Q: The target is a PRD domain-containing protein from Bacillales, possibly a single domain of it, and the binder is an antibody Fv.

Target: MDTLLERLEILEKSNVITENAKAICSKVIEQFVDEENASRYSMLITHLAMAVTRIERNETVYSPPDIIMNEVYLSSHFPAAVEKVAMIEKWMNGNFPEEERKFLYMHFVNVLSKP

Starting design: VH: EVQLVQSGAEVKKPGASVKVSCKASGYDITDYIMYWVRQAPGQGLEWIGEINLGKRRTNFNEKFKSRATLTVDTSTSTAYLELSSLRSEDTAVYYCARLSKDDYWGQGTLVTVSS VL: DIQMTQSPSSLSASVGDRVTITCKASQNIYYFLAWFQQKPGKAPKGLIYSATSLESGVPSRFSGSGSGTDFTLTISSLQPEDFATYYCQQDLNNKITFGQGTKVEIK

Computed backbone of the complex, before any changes:
Amino acid sequence: MDTLLERLEILEKSNVITENAKAICSKVIEQFVDEENASRYSMLITHLAMAVTRIERNETVYSPPDIIMNEVYLSSHFPAAVEKVAMIEKWMNGNFPEEERKFLYMHFVNVLSKP
Amino acid sequence: EVQLVQSGAEVKKPGASVKVSCKASGYDITDYIMYWVRQAPGQGLEWIGEINLGKRRTNFNEKFKSRATLTVDTSTSTAYLELSSLRSEDTAVYYCARLSKDDYWGQGTLVTVSS
Amino acid sequence: DIQMTQSPSSLSASVGDRVTITCKASQNIYYFLAWFQQKPGKAPKGLIYSATSLESGVPSRFSGSGSGTDFTLTISSLQPEDFATYYCQQDLNNKITFGQGTKVEIK
């Protein structure tokens, strides 16, 4: 918990991420993250902060390979992953580009599939 | 489809307690925060508090913290607000709400506090 | 606590008018701002989330703008079903606060 928030603070102070990206990630931590799952969320939170920052800076990413996304789409956790991303989009000014959504689906499926 | 159905109107005397129920259907109640809001006659909306079942956490408006209790029965998918030491100014319509991807509100429960 | 101040507290308008309601936050809340519509005897209904995005099924005559501390709800051409009370709401710190409301009445 504190480690995730401290990392976000460092990234924002060094201009790696924007203030808005930090605010959105802090909200995700509050809503989804606890002491038991914090380590599982570490990569997701860092990726999310970078994704929001890329969008605000008008930067893009390549899509994940289709073979990986096919596994994600077939996961029993995919509907929940879609819902989590939709909740985050409710806090953003705009929606994630599809390439960014795909990476977030991968991360959420991974996080949700572990106890 | 998501629905929030609240218990019926209550008439209480000052000093009593009231327990308002909110039955959720169409989604997993443990995946979302349940918010409680009230509205006195002719007045605006006032946040009472919220319960995050997945994290077993509650947050309260300081005004209500000493008198309000929020609980959830996961076996019946029902959230509860209990407000104790009722006063006449607690006369209001009480709402449960899920404020996330799409907003869903219960139909409201009128609680009247009078001698 | 973050205070939300709406202006005006009430207004009268005719069908077809452009209506503008403002909401000011006591501190930077970024885009963590929602707008709700409430008709008498009914639960509130979400209109706008994240300051600018329309809720599903909300007519395009509704729009939201702003960020930080100053936010605006606009109804481009008021319809009979739009006479209601409108509330802004912030949820930056998971301690929700609402504006005091703006009542829109028929002239």
């Amino acid at each position: 918990m504190d480690t995730l928030l401290e990392r976000l603070e460092i990234l924002e102070k060094s201009n790696v991420i924007t203030e808005n990206a930090k605010a959105i990630c802090s909200k995700v931590i509050e809503q989804f993250v606890d002491e038991e799952n914090a380590s599982r969320y570490s990569m997701l939170i860092t990726h999310l902060a970078m994704a929001v920052t890329r969008i605000e800076r008008n930067e893009t990413v390549y899509s994940p390979p289709d073979i990986i996304m096919n596994e994600v789409y077939l996961s029993s956790h995919f509907p929940a992953a879609v819902e989590k991303v939709a909740m985050i989009e409710k806090w953003m000014n705009g929606n994630f580009p599809e390439e960014e959504r795909k990476f977030l689906y991968m991360h959420f499926v991974n996080v949700l599939s572990k106890p | 489809e998501v629905q929030l159905v609240q218990s019926g109107a209550e008439v209480k005397k000052p000093g009593a307690s009231v327990k308002v129920s909110c039955k959720a259907s169409g989604y997993d109640i443990t995946d979302y925060i349940m918010y409680w809001v009230r509205q006195a006659p002719g007045q605006g909306l006032e946040w009472i508090g919220e319960i995050n079942l997945g994290k077993r956490r509650t947050n309260f408006n300081e005004k209500f913290k000493s008198r309000a209790t929020l609980t959830v029965d996961t076996s019946t998918s029902t959230a509860y607000l209990e407000l104790s030491s009722l006063r006449s100014e607690d006369t209001a319509v009480y709402y449960c709400a899920r404020l996330s991807k799409d907003d869903y509100w219960g139909q409201g429960t009128l609680v009247t506090v009078s001698s | 606590d973050i205070q939300m101040t709406q202006s005006p507290s009430s207004l009268s308008a005719s069908v077809g008018d452009r209506v503008t309601i403002t909401c000011k936050a006591s501190q930077n809340i970024y885009y963590f701002l929602a707008w709700f519509q409430q008709k008498p005897g009914k639960a509130p209904k979400g209109l706008i989330y994240s300051a600018t995005s329309l809720e599903s099924g909300v007519p395009s005559r509704f729009s939201g703008s702003g960020s930080g501390t100053d936010f605006t709800l606009t109804i481009s051409s008021l319809q009979p079903e739009d006479f209601a009370t409108y509330y802004c709401q912030q949820d930056l710190n998971n301690k929700i606060t609402f504006g005091q409301g703006t009542k829109v009445e028929i002239k």

How does this design sit?

A: All structures, gains, losses and ties here are computational estimates, not measurements. Numbering runs sequentially along each chain.

The Fv covers a largely helical patch. The heavy chain (HC) meets target E30, Q31, E83 and K90. In the light chain (LC), Y30 rests on target E19, N20 and A23, F32 lies against target A23, I24, K27 and W91, and CDR-L2 reaches the target loop around N93.

Q: Does predicted binding rise after LC Y31N?

A: No, it falls. This CDR-L1 tyrosine packs against target N93, a contact the smaller asparagine may be unable to supply. The mutant has no reliable pose, and the starting design remains the template.

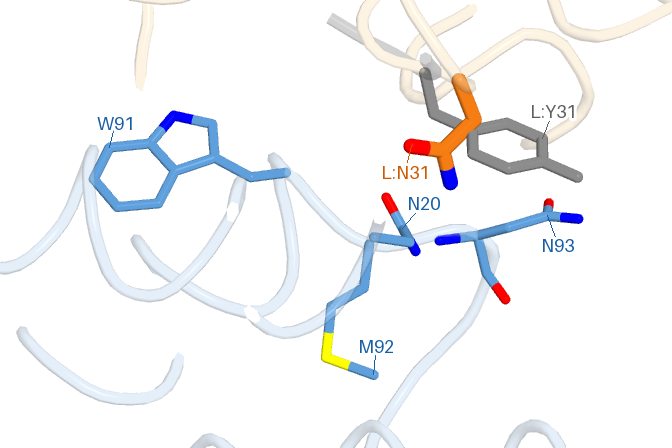
LC Y31N near target W91, M92 and N93, with the old side chain gray, the new one orange and target residues blue. Here and below, any dashes link polar atoms that lie close in one sampled model; the text counts only contacts that most of the models share.

Q: Would the LC S50E mutant be expected to bind less well than the template?

A: Yes, less well. The CDR-L2 serine hydrogen-bonds to the backbone of target W91, M92 and N93. The mutant cannot be placed confidently, but a longer, charged glutamate plausibly fits poorly so near backbone carbonyls.

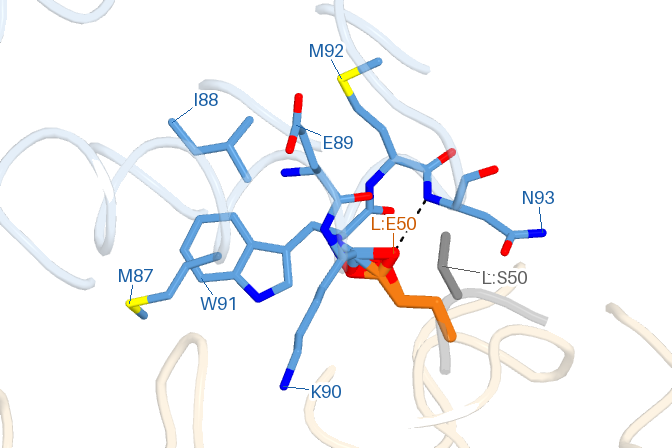
LC S50E beside target W91, M92 and N93.

Q: Does LC E55Q compromise predicted binding?

A: No, it improves it, and this mutant becomes the template. The CDR-L2 glutamate's salt bridge with target K90 disappears, and glutamine finds no lasting contact. Elsewhere, the HC L99 backbone gains a hydrogen bond to target K90, and HC K101 pairs with target E89 while nearing the like-charged target R101. HC R57 loses its salt bridge with target E30. The benefit may come from this rearrangement, since the local contacts don't explain it.

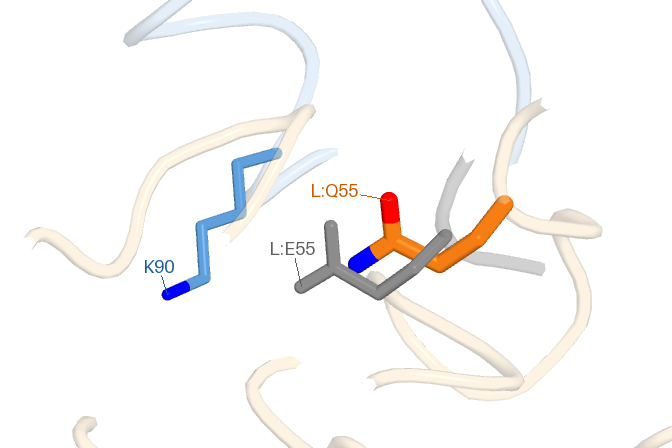
LC E55Q and target K90.

Q: Is modelled binding impaired by HC I33H with HC S100A?

A: Yes, it is impaired. I33 in CDR-H1 packs on target Q31, while S100 in CDR-H3 only grazes target M87 and K90. A polar histidine may pack less well than isoleucine, but the pose is uncertain and the two effects cannot be separated.

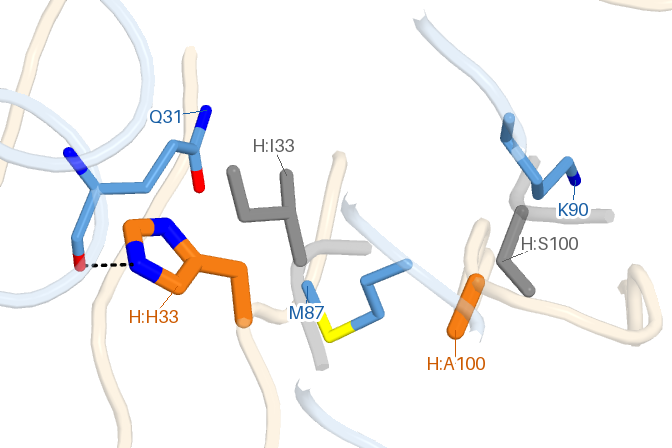
HC I33H and S100A with target Q31, M87 and K90.

Q: How does predicted binding shift, if at all, with HC Y32N plus LC L92I?

A: It shifts sharply downward. HC Y32 in CDR-H1 lies against target E83, and LC L92 in CDR-L3 brushes target A23 and K27. Losing the ring or moving the leucine's branch point could each matter. No dependable pose emerges.

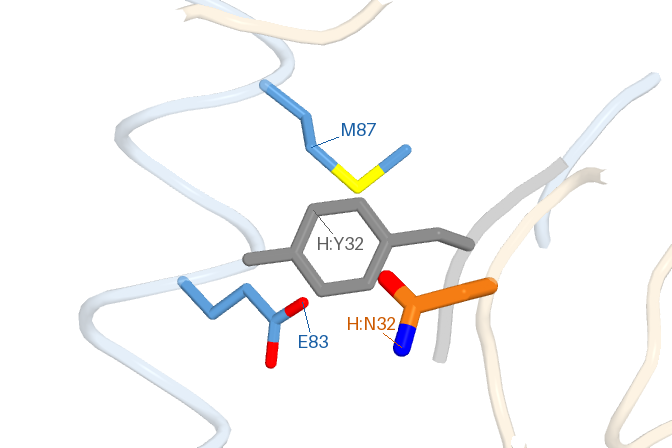
HC Y32N near target E83 and M87.

Q: Determine whether predicted binding rises after LC S53K with LC N93S.

A: Yes, it rises, and both replacements enter the template. In CDR-L2, S53 scarcely reaches target G94, whereas lysine packs on it and hydrogen-bonds to target N95 and the backbone of target E89, M92 and G94. A long, positive side chain probably suits the carbonyls exposed at this helix end.

In CDR-L3, LC N93 has no stable contact, but the new serine's backbone bonds to target K27. Meanwhile, HC K101 leaves target E89 and R101, and LC T52 loses its bond to target N93. Neither replacement can be credited alone.

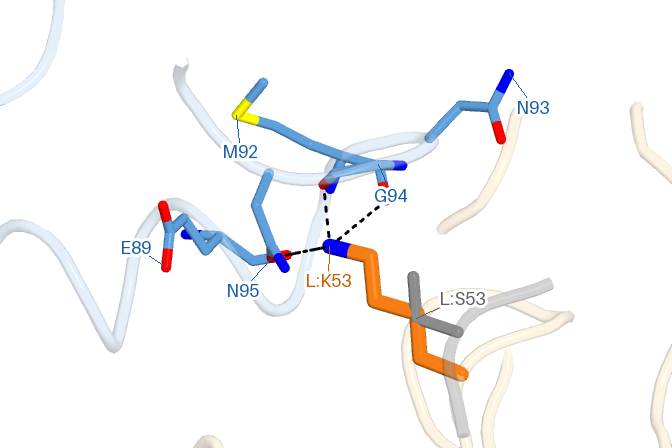
LC S53K with target E89, M92, G94 and N95.

Q: Would HC S100R with LC S93Y be expected to bind less well than the template?

A: Yes, far less well. HC S100 lightly touches target M87 and K90, and the LC S93 backbone bonds to target K27. Either bulky replacement might crowd the interface, and arginine could repel target K90, though no trustworthy pose confirms this.

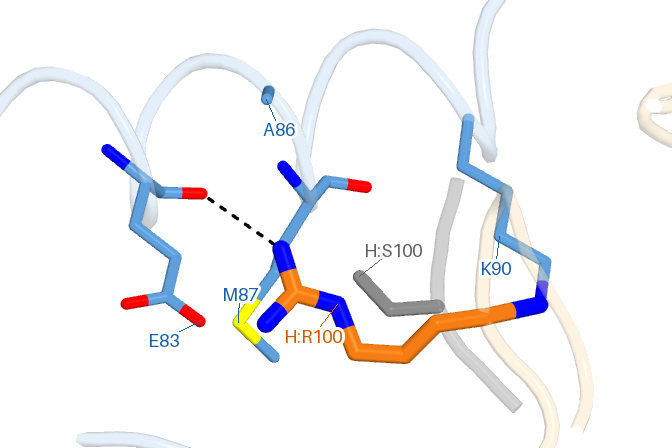
HC S100R near target E83, M87 and K90.

Q: Does LC F32Y compromise predicted binding?

A: Yes, severely. The CDR-L1 phenylalanine nestles against target A23, I24, K27 and W91. The mutant's placement is uncertain, but this largely nonpolar site may have no room or partner for an added hydroxyl.

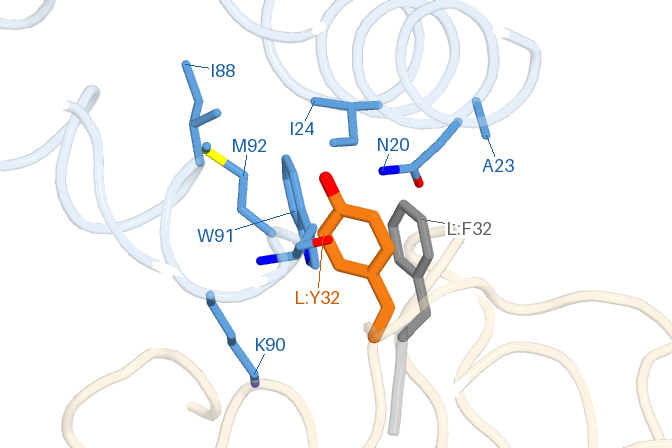
LC F32Y, laid onto the earlier design's pose, with target A23, I24 and W91.

Q: Is modelled binding impaired by LC F32V?

A: Yes, greatly, again without a reliable pose. Valine is nonpolar but probably too short to span target A23, I24, K27 and W91. Alongside the tyrosine result, this suggests a site that demands both the right shape and a nonpolar surface.

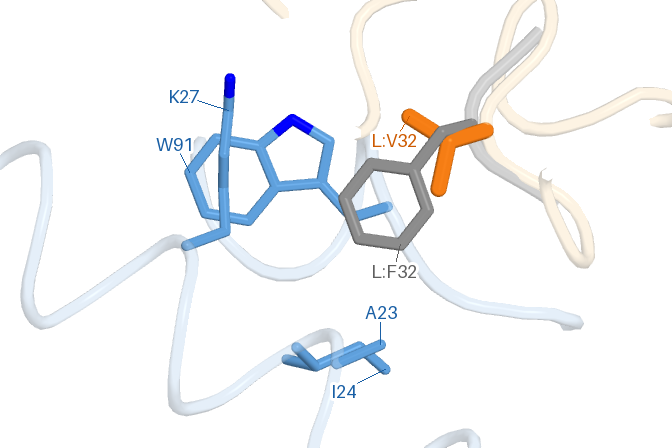
LC F32V, laid onto the earlier design's pose, with target A23, I24, K27 and W91.

Q: Which way, if any, does predicted binding move with LC Y31F?

A: It moves far downward. In the current template, LC Y31 both packs on target N93 and hydrogen-bonds to it. Phenylalanine keeps the packing but loses the bond, which points to the hydroxyl as important.

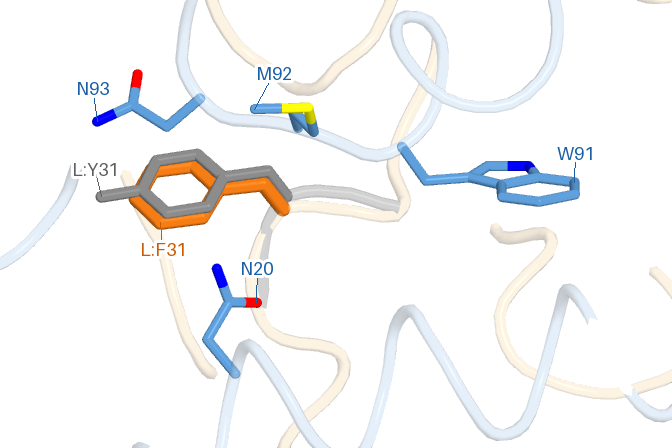
LC Y31F near target M92 and N93.

Q: Does predicted binding rise after LC Y31L?

A: No, it falls steeply, and the pose is unresolved. Leucine offers nonpolar bulk, but neither the flat ring nor the hydroxyl that tyrosine presents to target N93.

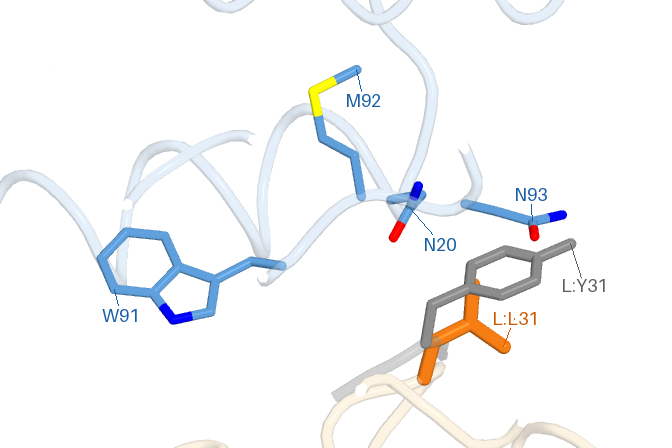
LC Y31L beside target W91 and N93.

Q: Would LC G31, from the replacement Y31G, be expected to bind less well than the template?

A: Yes, much less well. Glycine removes the side chain that engages target N93 and may also loosen CDR-L1. The mutant has no convincing placement.

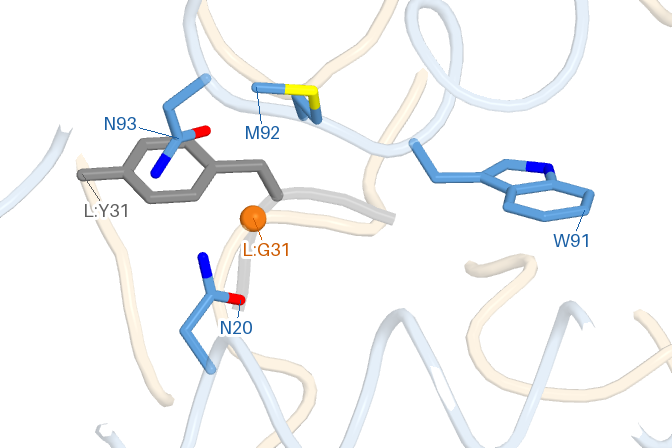
LC Y31G with target N20 and N93.

Q: Does HC R57F with LC Y31S compromise predicted binding?

A: Yes, heavily, leaving the pose in doubt. HC R57 in CDR-H2 only skims target E30 and Q31, and phenylalanine removes its charge. Serine keeps a hydroxyl at LC 31, but probably too far from target N93. That fits the other losses at this position, although the HC replacement may contribute.

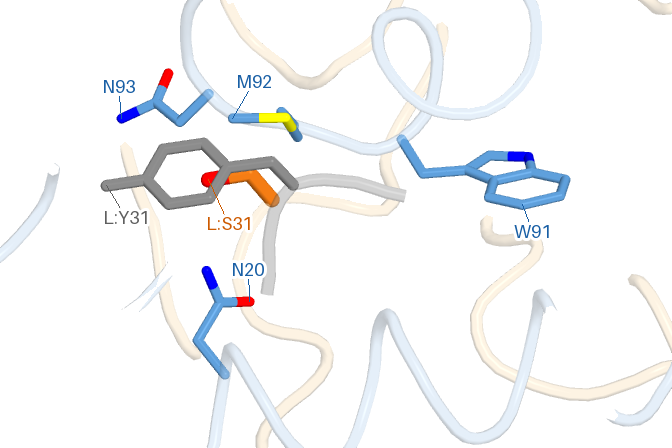
LC Y31S near target M92 and N93.

Q: Is modelled binding impaired by HC K55Q?

A: No, it is about the same, and the template stays. This CDR-H2 lysine makes only glancing contact with target F32, V33 and D34, while glutamine packs on target Q31. The positive charge appears dispensable.

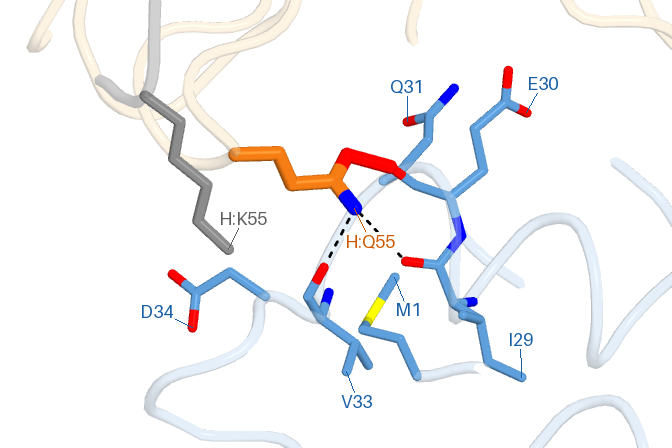
HC K55Q, with the old binder laid onto the new pose, near target Q31, V33 and D34.

Q: How does predicted binding shift, if at all, with HC L99Y?

A: It shifts strongly upward, and this mutant becomes the template. The CDR-H3 leucine contributes a backbone hydrogen bond to target K90. Tyrosine instead packs on target Q31, M87 and K90 and hydrogen-bonds to target W91, while the LC L92 backbone gains a bond to target K27. The ring likely fills space between the target's helices, with its polar tip finding a partner.

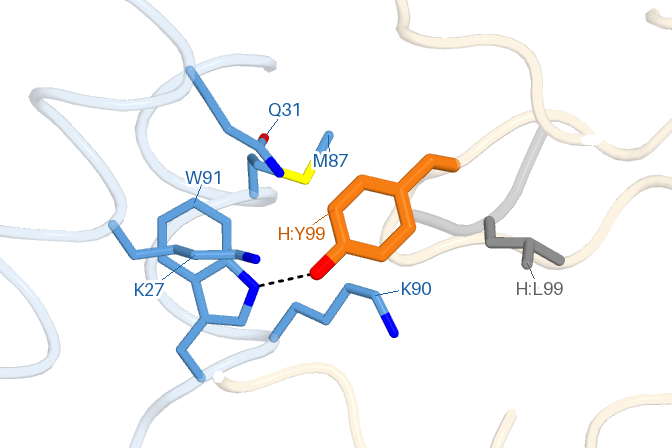
HC L99Y among target Q31, M87, K90 and W91.

Q: Which design is best overall?

A: The one carrying LC E55Q, S53K and N93S with HC L99Y. It is predicted to bind far better than the start, with a confidently modelled interface.

Final design: VH: EVQLVQSGAEVKKPGASVKVSCKASGYDITDYIMYWVRQAPGQGLEWIGEINLGKRRTNFNEKFKSRATLTVDTSTSTAYLELSSLRSEDTAVYYCARYSKDDYWGQGTLVTVSS VL: DIQMTQSPSSLSASVGDRVTITCKASQNIYYFLAWFQQKPGKAPKGLIYSATKLQSGVPSRFSGSGSGTDFTLTISSLQPEDFATYYCQQDLSNKITFGQGTKVEIK

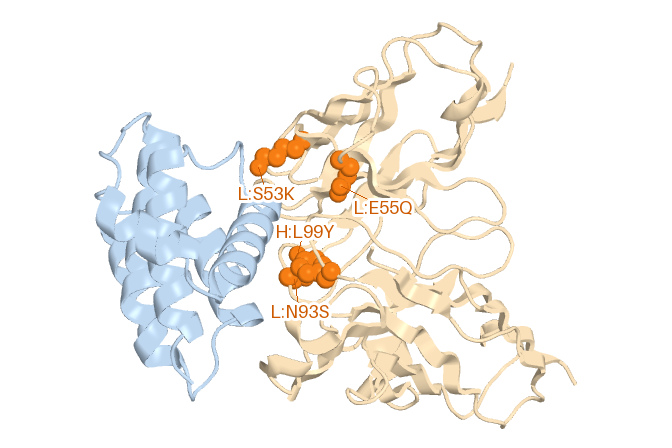
The final complex, with the target pale blue, the binder pale orange and side chains that differ from the start as orange spheres.

Q: What does this target want from a binder?

A: The predictions favor specific aromatics: tyrosine at HC 99 reaching target W91, tyrosine at LC 31 bonding to target N93, and phenylalanine at LC 32 against target A23, I24, K27 and W91. They also favor a small serine at LC 50 beside the target backbone, and neutral glutamine over glutamate at LC 55. Lysine at LC 53 and serine at LC 93 are favored as a pair, while HC 55 accepts lysine or glutamine.

They argue against shrinking LC 31 or LC 32, removing the former's hydroxyl, adding one to the latter, or placing glutamate at LC 50. More tentatively, since the evidence comes from paired replacements, they favor keeping HC Y32 and I33 and avoiding bulk at HC 100 and LC 93.